# Designing an antibody Fv against a Rhodococcus carrier domain-containing protein

Target (residues written without a prefix): MQRSQFDSVLAALAPESVVAPDRPFSQSSIDSLGVVNILVAIEDAFGVEFDEQSLTAGMALSPDVLFDTVSNLAAA

Starting Fv (heavy chain H:, light chain L:, each numbered sequentially): VH: EVKLEESGGGLVQPGGSMKLSCATSGFTSDYYLIDWVRQSPEKGLEWVAEILIQRFASATYYAESVKGRFTISRDDSKRRVYLQMNTLRAEDTGIYYCTGIDNDIGTFAYWGQGTLVTVSA VL: DVVMTQTPLSLPVSLGNQASISCRSSQSLLNSQGDNSLHWYLQKPGQSPKLLIYKASNRFSGVPDRFSGSGSGTDFTLKISRVEAEDLGVYFCSQRVQIPVTFGSGTKLEIK

Computed backbone of the complex, before any changes:
């Protein structure tokens, strides 16, 4: 999976997060519903399905962490 | 068509436990968050806890004032959300509302009638 | 935590007159989607809160058009153009730009 494709999807929902890829979404004016919407958009765009183990790493998701998670799910 | 109904409130001594239940109906399946919000004369409206849908690991969030003492959970087969309240304190006294968030509206669009919790010696 | 400050705390008004309630936040409520995540609720005596206005200016279903919301960023206003007896109660603002969700202390609308 290409990072540029990931960033394009993310920019539609959280454009400030694209330019701060190590910042958790919780620190970027994104509430829990906003995080759910990002995850759904990523699932739809890349044909992946998140599960408890891929999402529960302390809920400190950032663009970098999410990209790594999606890349691992897509490679399987 | 969305309906929320709380139950399980009552009188309890400090240090005691109580479990609230919220019956839910009319939600579409994929995008609802269920929250507990409480109200007291001293603190007004205060957000307490939130649980996400099971698809996203039923992730939970808590107000700092209740973290470690309260546990929000869900049983989808019964269409219920629960709030287990342990180590209750006088400041936990209030009316507890179950609330639902509509994805398009982005806030508490649906409120139950509330259930009273009184923590008193 | 985002602090929500409402003024006035009590608002006596004559029926048929305009009422205006202010809500200010300690930080911008503009979210990543470009919406002001500021919401207004009315709690009538003996009832639970009910959603009135969402995302600063949108009336929830069934809310009369005499209710309007405006503002952006940190300053928001709820306006009732012609107060009716059924409008009495306590008005709350809240933010959901981030968790924890926080509420204003309320404005009690009452008849002179």
């Amino acid at each position: 999976m290409q990072r540029s494709q990931f960033d394009s999807v993310l920019a539609a929902l959280a454009p400030e997060s694209v330019v701060a890829p190590d910042r958790p979404f919780s620190q970027s004016s994104i509430d829990s519903l906003g995080v759910v919407n990002i995850l759904v958009a990523i699932e739809d765009a890349f044909g992946v399905e998140f599960d408890e183990q891929s999402l529960t790493a302390g809920m400190a998701l950032s663009p970098d962490v999410l990209f790594d998670t999606v890349s691992n799910l897509a490679a399987a | 068509e969305v309906k929320l109904e709380e139950s399980g409130g009552g009188l309890v001594q400090p240090g005691g436990s109580m479990k609230l239940s919220c019956a839910t109906s009319g939600f579409t399946s994929d995008y609802y968050l269920i929250d507990w919000v409480r109200q007291s004369p001293e603190k007004g409206l205060e957000w307490v806890a939130e649980i996400l849908i099971q698809r996203f690991a039923s992730a939970t969030y808590y107000a700092e004032s209740v973290k470690g003492r309260f546990t929000i959970s869900r049983d989808d087969s019964k269409r219920r959300v629960y709030l287990q309240m342990n180590t209750l304190r006088a400041e936990d006294t209030g009316i507890y509302y179950c609330t639902g968030i509509d994805n398009d509206i982005g806030t508490f669009a649906y409120w139950g009638q509330g259930t009273l919790v009184t923590v008193s010696a | 935590d985002v602090v929500m400050t409402q003024t006035p705390l009590s608002l006596p008004v004559s029926l048929g007159n305009q009422a205006s309630i202010s809500c200010r936040s300690s930080q911008s409520l503009l979210n990543s989607q470009g919406d002001n995540s500021l919401h207004w609720y009315l709690q009538k005596p003996g009832q639970s809160p009910k959603l009135l206005i969402y995302k600063a200016s949108n009336r929830f279903s069934g809310v009369p058009d005499r209710f309007s919301g405006s503002g952006s960023g940190t300053d928001f206003t709820l306006k009732i153009s012609r107060v009716e007896a059924e409008d009495l109660g306590v008005y709350f603002c809240s933010q959901r730009v981030q968790i924890p969700v926080t509420f204003g202390s309320g404005t009690k609308l009452e008849i002179k």

All structures here are modeled, and the binding outcomes are predicted from them rather than measured.

## The heavy-chain loops

Q: What do H:R55L and H:A57L in CDR-H2 do to the starting design?

A: They are predicted to weaken binding sharply. H:R55 forms a salt bridge with E43, which leucine cannot make, and H:A57 grazes E52. The mutant has no reliable pose.

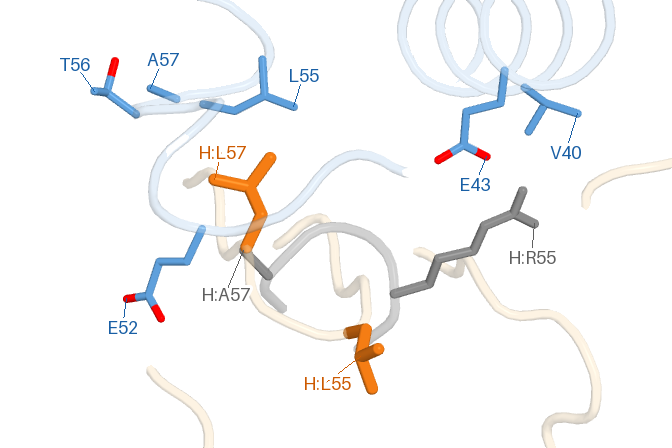
H:R55L and H:A57L near E43 and E52, with old side chains gray, new ones orange and target residues blue. Dashes in these pictures mark polar contacts in a single prediction; some don't hold up in repeat predictions, and the text doesn't count them.

Q: How does H:R55P fare alone?

A: It scores far below the start and cannot be placed confidently. Proline removes the charge facing E43 and constrains the backbone, either of which could matter.

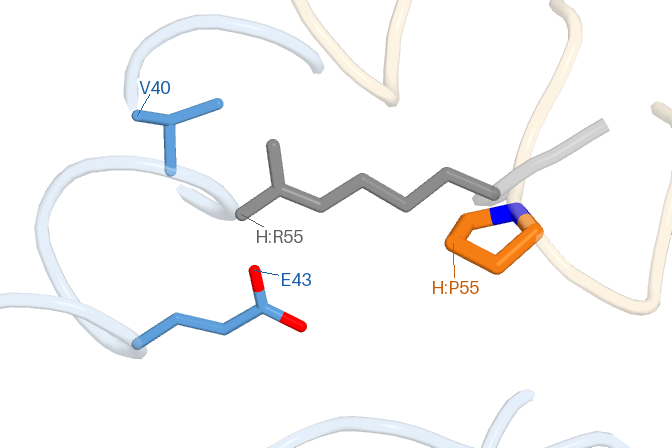
H:R55P near V40 and E43.

Q: What about H:E50S with H:L52K, also in CDR-H2?

A: Predicted binding diminishes greatly. Originally H:E50 hydrogen-bonds to S32 and H:L52 rests against V36. The new pose is uncertain, but serine may not reach, and a charged lysine suits valine poorly.

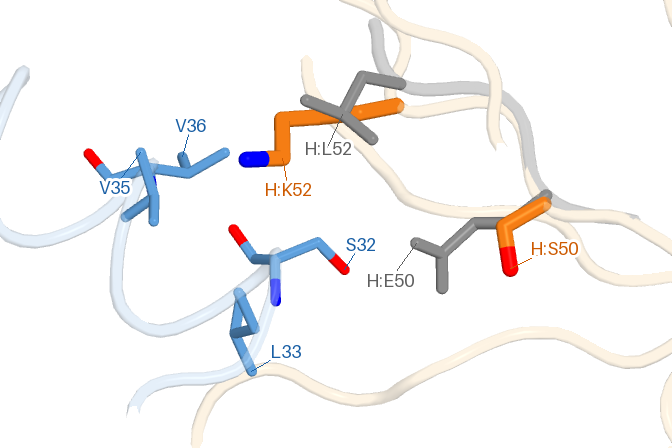
H:E50S and H:L52K laid onto the earlier pose, near S32 and V36.

Q: What follows from H:D30S in CDR-H1 plus H:N103V in CDR-H3?

A: The pair is predicted to strengthen binding and becomes the current lead. H:V103 trades asparagine's hydrogen bond to N37 for packing against L33, V36 and N37, a plausible match for this largely hydrophobic helix. Nearby, H:Y32 gains V36 and V40, while H:F56 loses L55. Neither H:D30 nor H:S30 makes steady contact, though the substitutions' effects cannot be separated.

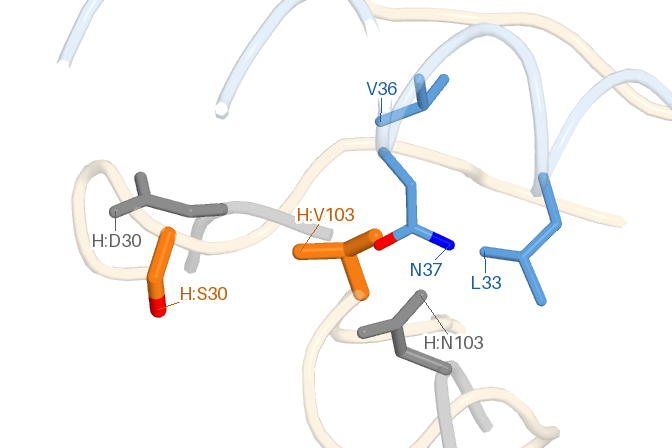
H:D30S and H:N103V, with L33, V36 and N37.

## The light-chain loops and their heavy-chain neighbors

Q: Does L:P100L in CDR-L3 make a difference?

A: It scores above the current lead and is carried forward. Neither side chain steadily touches the target, but the pose shifts. H:F56 regains L55, and H:S58 packs against E52 and hydrogen-bonds to its backbone. H:Y32 loses V36 and V40, and H:Q54 loses a hydrogen bond to E52. The benefit seems indirect, perhaps from a changed loop shape.

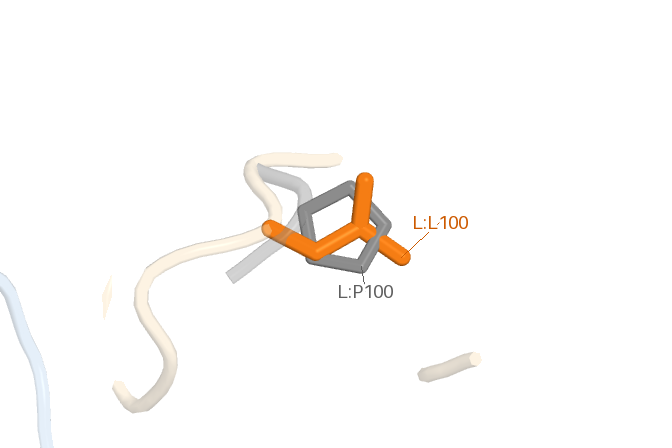
L:P100L, with the old binder laid onto the new pose and no target residue close enough to draw.

Q: How do H:I53W and H:F56Y in CDR-H2 compare?

A: They are predicted to diminish binding. H:W53 presses on V36, which isoleucine only brushed. H:Y56 loses V36, keeps phenylalanine's packing against L39, V40, E43, F50 and L55, and hydrogen-bonds to E43. These contacts do not clearly explain the decline.

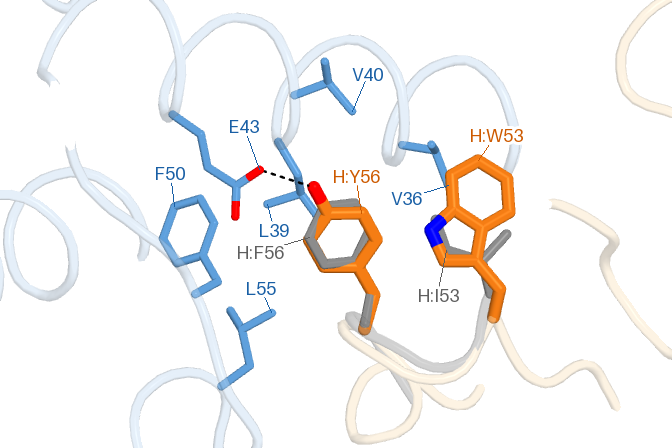
H:I53W and H:F56Y among V36, L39, E43 and F50.

Q: What happens with H:E50K plus L:S32G in CDR-L1?

A: The mutant scores far below the current lead, with no dependable pose. Lysine reverses the charge of the residue that hydrogen-bonds to target S32, while glycine removes a side chain from a position grazing L13. Either may contribute.

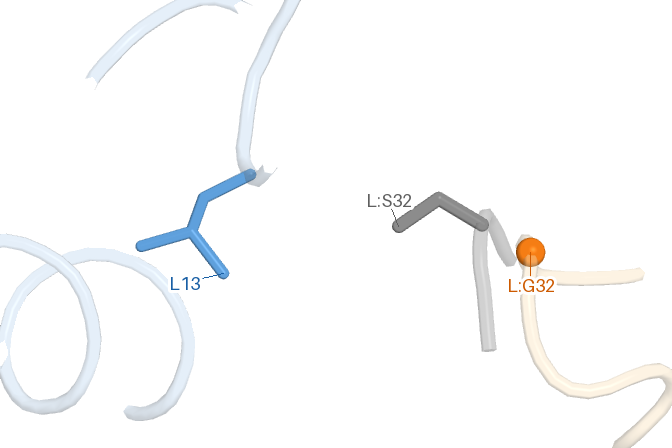
L:S32G laid onto the earlier pose, beside L13.

Q: And H:F56W combined with L:Q98R in CDR-L3?

A: Binding is predicted to weaken severely, and the pose is unresolved. Tryptophan may crowd the mostly hydrophobic patch around H:F56. Arginine may fit poorly where L:Q98 skims the target loop from S28 to D31.

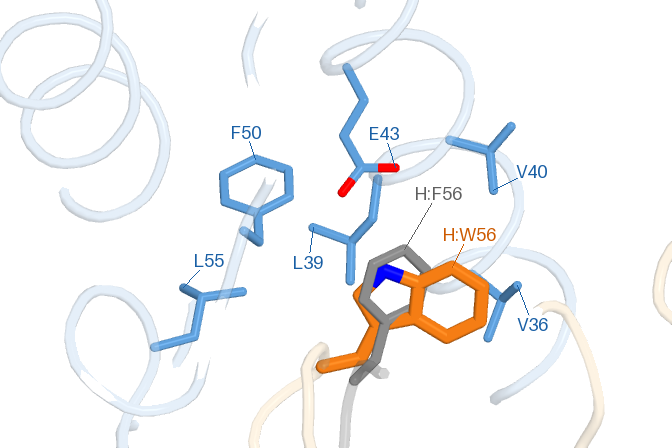
H:F56W among V36, L39, F50 and L55.

Q: What is the effect of H:R55W with L:R96M in CDR-L3?

A: Predicted binding falls steeply. The arginines supply a salt bridge to E43 and a hydrogen bond to S32, respectively. Hydrophobic replacements probably lose both, although no trustworthy pose shows this.

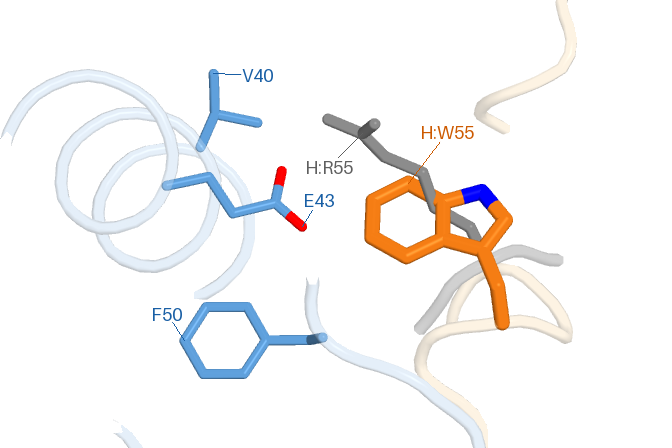
H:R55W laid onto the earlier pose, near V40, E43 and F50.

Q: Where does H:L33R in CDR-H1, paired with H:F56L, land?

A: It scores far below the current lead and finds no settled pose. Arginine brings charge to where H:L33 lies against target S32 and L33, and leucine offers less surface than the H:F56 ring. Neither can be singled out.

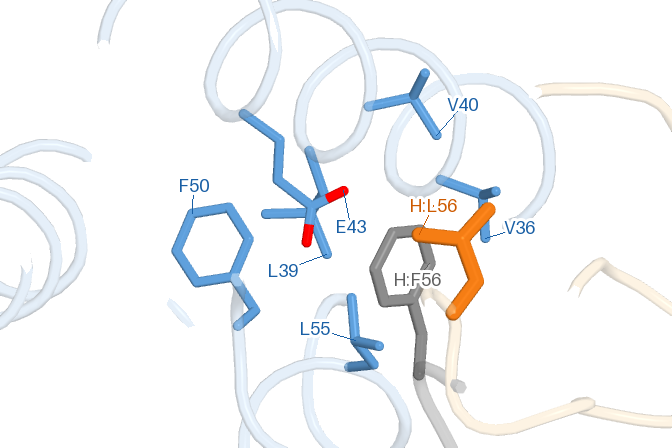
H:F56L among V36, L39, F50 and L55.

Q: What does L:Q98G do by itself?

A: It is predicted to diminish binding greatly. Glutamine lightly touches S28 through D31, whereas glycine brushes only D31. The pose shifts: H:F56 loses E43 and L55, and H:S58 loses its hydrogen bond to E52, although H:Q54 gains E52 and H:R55 gains F50. Glutamine may therefore help position the whole Fv despite its faint contacts.

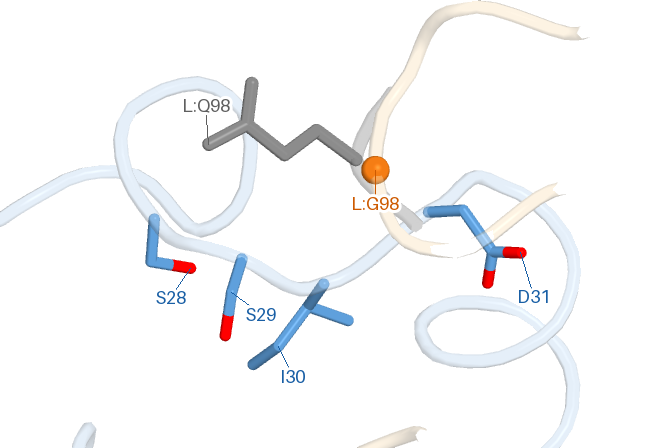
L:Q98G beside S28, S29, I30 and D31.

Q: How about L:V97M and L:Q98V together?

A: This mutant scores far below the current lead, without a credible pose. Both original residues skim S29, I30 and D31. A longer methionine or a branched valine might disturb that fit, but such light contacts explain little.

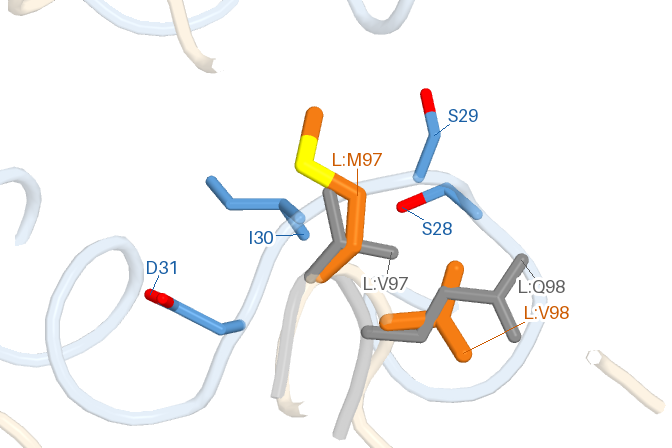
L:V97M and L:Q98V laid onto the earlier pose, along S28 to D31.

## CDR-H2 and the surrounding loops

Q: What comes of H:R55G?

A: Binding is predicted to weaken drastically, and no reliable pose emerges. Glycine and proline have opposite effects on flexibility, yet each fares badly here alone, pointing to the arginine and its E43 salt bridge as the shared loss.

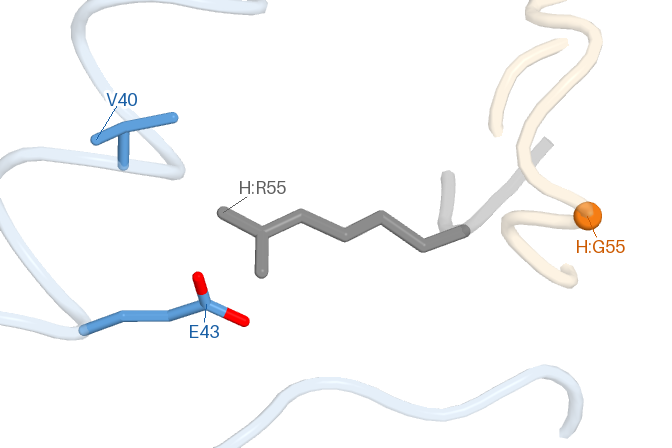
H:R55G laid onto the earlier pose, near V40 and E43.

Q: How does H:S58V with L:Q98L perform?

A: It scores far below the current lead, and its placement is uncertain. H:S58 lies against E52 and L55 and hydrogen-bonds to the E52 backbone, while L:Q98 borders a largely polar loop. Nonpolar replacements may be unsuitable at either site.

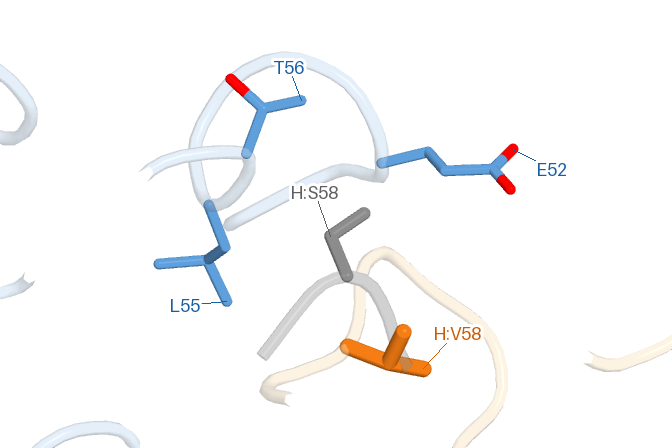
H:S58V laid onto the earlier pose, near E52, L55 and T56.

Q: What if H:F56S accompanies H:S58R?

A: The pair is predicted to diminish binding heavily, leaving no convincing pose. Serine is unlikely to cover the ring's hydrophobic patch, and arginine may be too bulky beside E52 and L55.

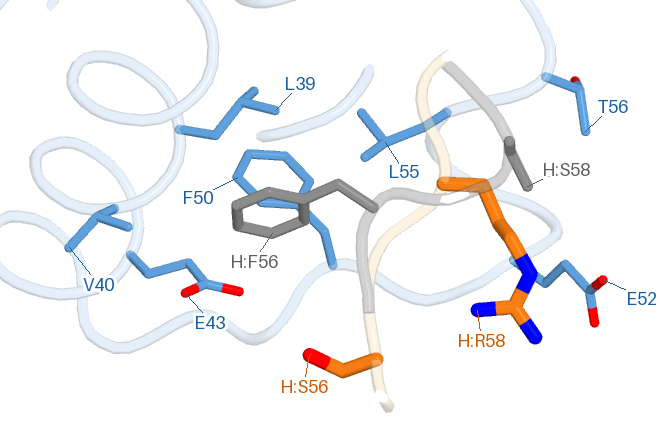
H:F56S and H:S58R laid onto the earlier pose, near L39, F50, E52 and L55.

Q: What results from H:L33F plus L:Q33T in CDR-L1?

A: The mutant scores far below the current lead. H:F33 keeps leucine's contacts with S32 and L33 and adds V36, while L:T33 loses glutamine's glancing touch on N37. The contacts do not account for so large a drop.

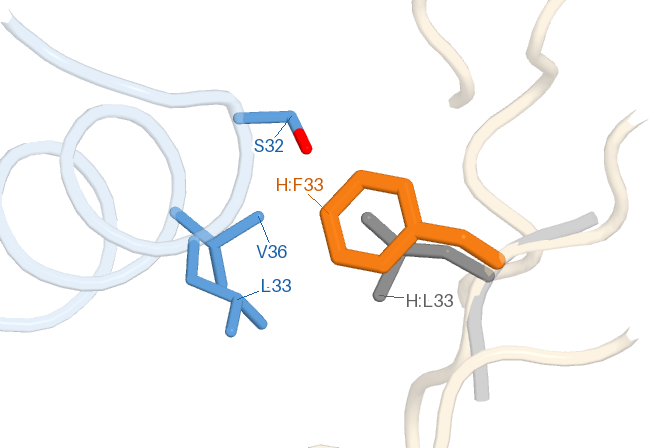
H:L33F against target S32, L33 and V36.

Q: Does the isomer swap H:L52I matter?

A: Yes, it is predicted to weaken binding. Isoleucine keeps V36 and adds S32 and V35, and H:A57 gains D51 and L55. However, H:F56 comes away from V36, L39 and V40, suggesting that the altered branching costs packing elsewhere.

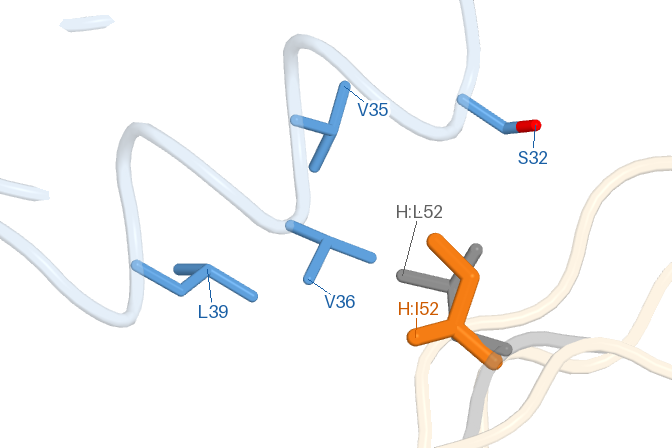
H:L52I near S32, V35, V36 and L39.

Q: What do H:Q54I and H:F56H do together?

A: They are predicted to boost binding, and the mutant becomes the current lead. H:I54 reaches L39, where glutamine had no steady contact, while H:H56 gives up phenylalanine's broad packing and merely grazes E52. H:R55 adds a salt bridge to E49, H:Y31 hydrogen-bonds to E43 and H:L52 gains V35, as H:S58 lets go of E52 and L55. This rearrangement apparently outweighs the lost packing, though neither substitution can be credited alone.

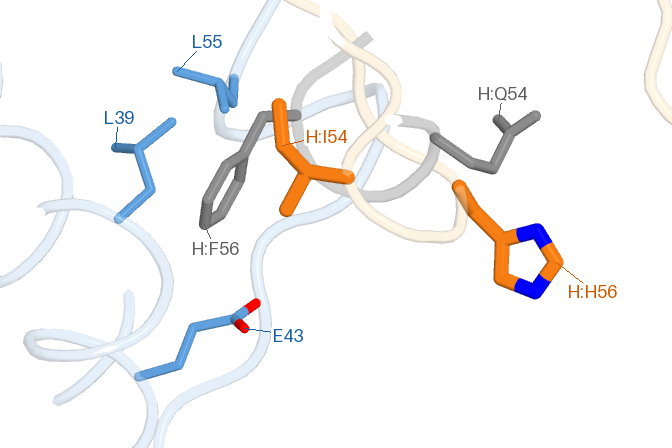
H:Q54I and H:F56H near L39, E43 and L55, with the old binder laid onto the new pose.

## The whole interface

The best design carries H:D30S, H:Q54I, H:F56H, H:N103V and L:P100L. It scores far above the start, with a confidently modeled interface.

Its sequence: VH: EVKLEESGGGLVQPGGSMKLSCATSGFTSSYYLIDWVRQSPEKGLEWVAEILIIRHASATYYAESVKGRFTISRDDSKRRVYLQMNTLRAEDTGIYYCTGIDVDIGTFAYWGQGTLVTVSA VL: DVVMTQTPLSLPVSLGNQASISCRSSQSLLNSQGDNSLHWYLQKPGQSPKLLIYKASNRFSGVPDRFSGSGSGTDFTLKISRVEAEDLGVYFCSQRVQILVTFGSGTKLEIK

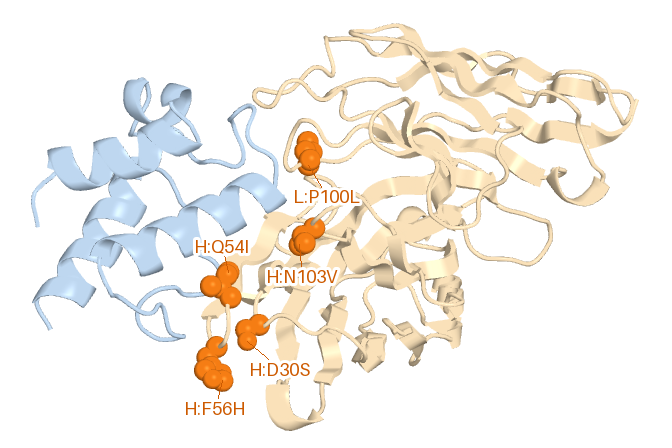
The final complex, with the target pale blue, the binder pale orange and side chains that differ from the start as orange spheres.

The predictions favor aliphatic side chains along the target helix: H:L33, H:I101 and H:V103 on L33, H:L52 on V35 and V36, and H:I54 on L39. Polar partners flank them, with H:E50 and L:R96 hydrogen-bonding to S32, H:Y31 covering V40 and bonding to E43, and a positive H:R55 pairing with E43 and E49. On the target's loops, small H:A57 meets F50, D51 and L55, H:T60 bonds to the backbone of target A57, and L:I99 covers F25, S26 and D31.

The predictions argue against replacing H:R55 or L:Q98, and against isoleucine in place of H:L52. Less certainly, since these come only in pairs, they disfavor positive charge at H:L33, H:E50 or H:L52 and extra bulk against the helix. H:F56 is replaced favorably only by histidine alongside H:I54, so those two are best kept together.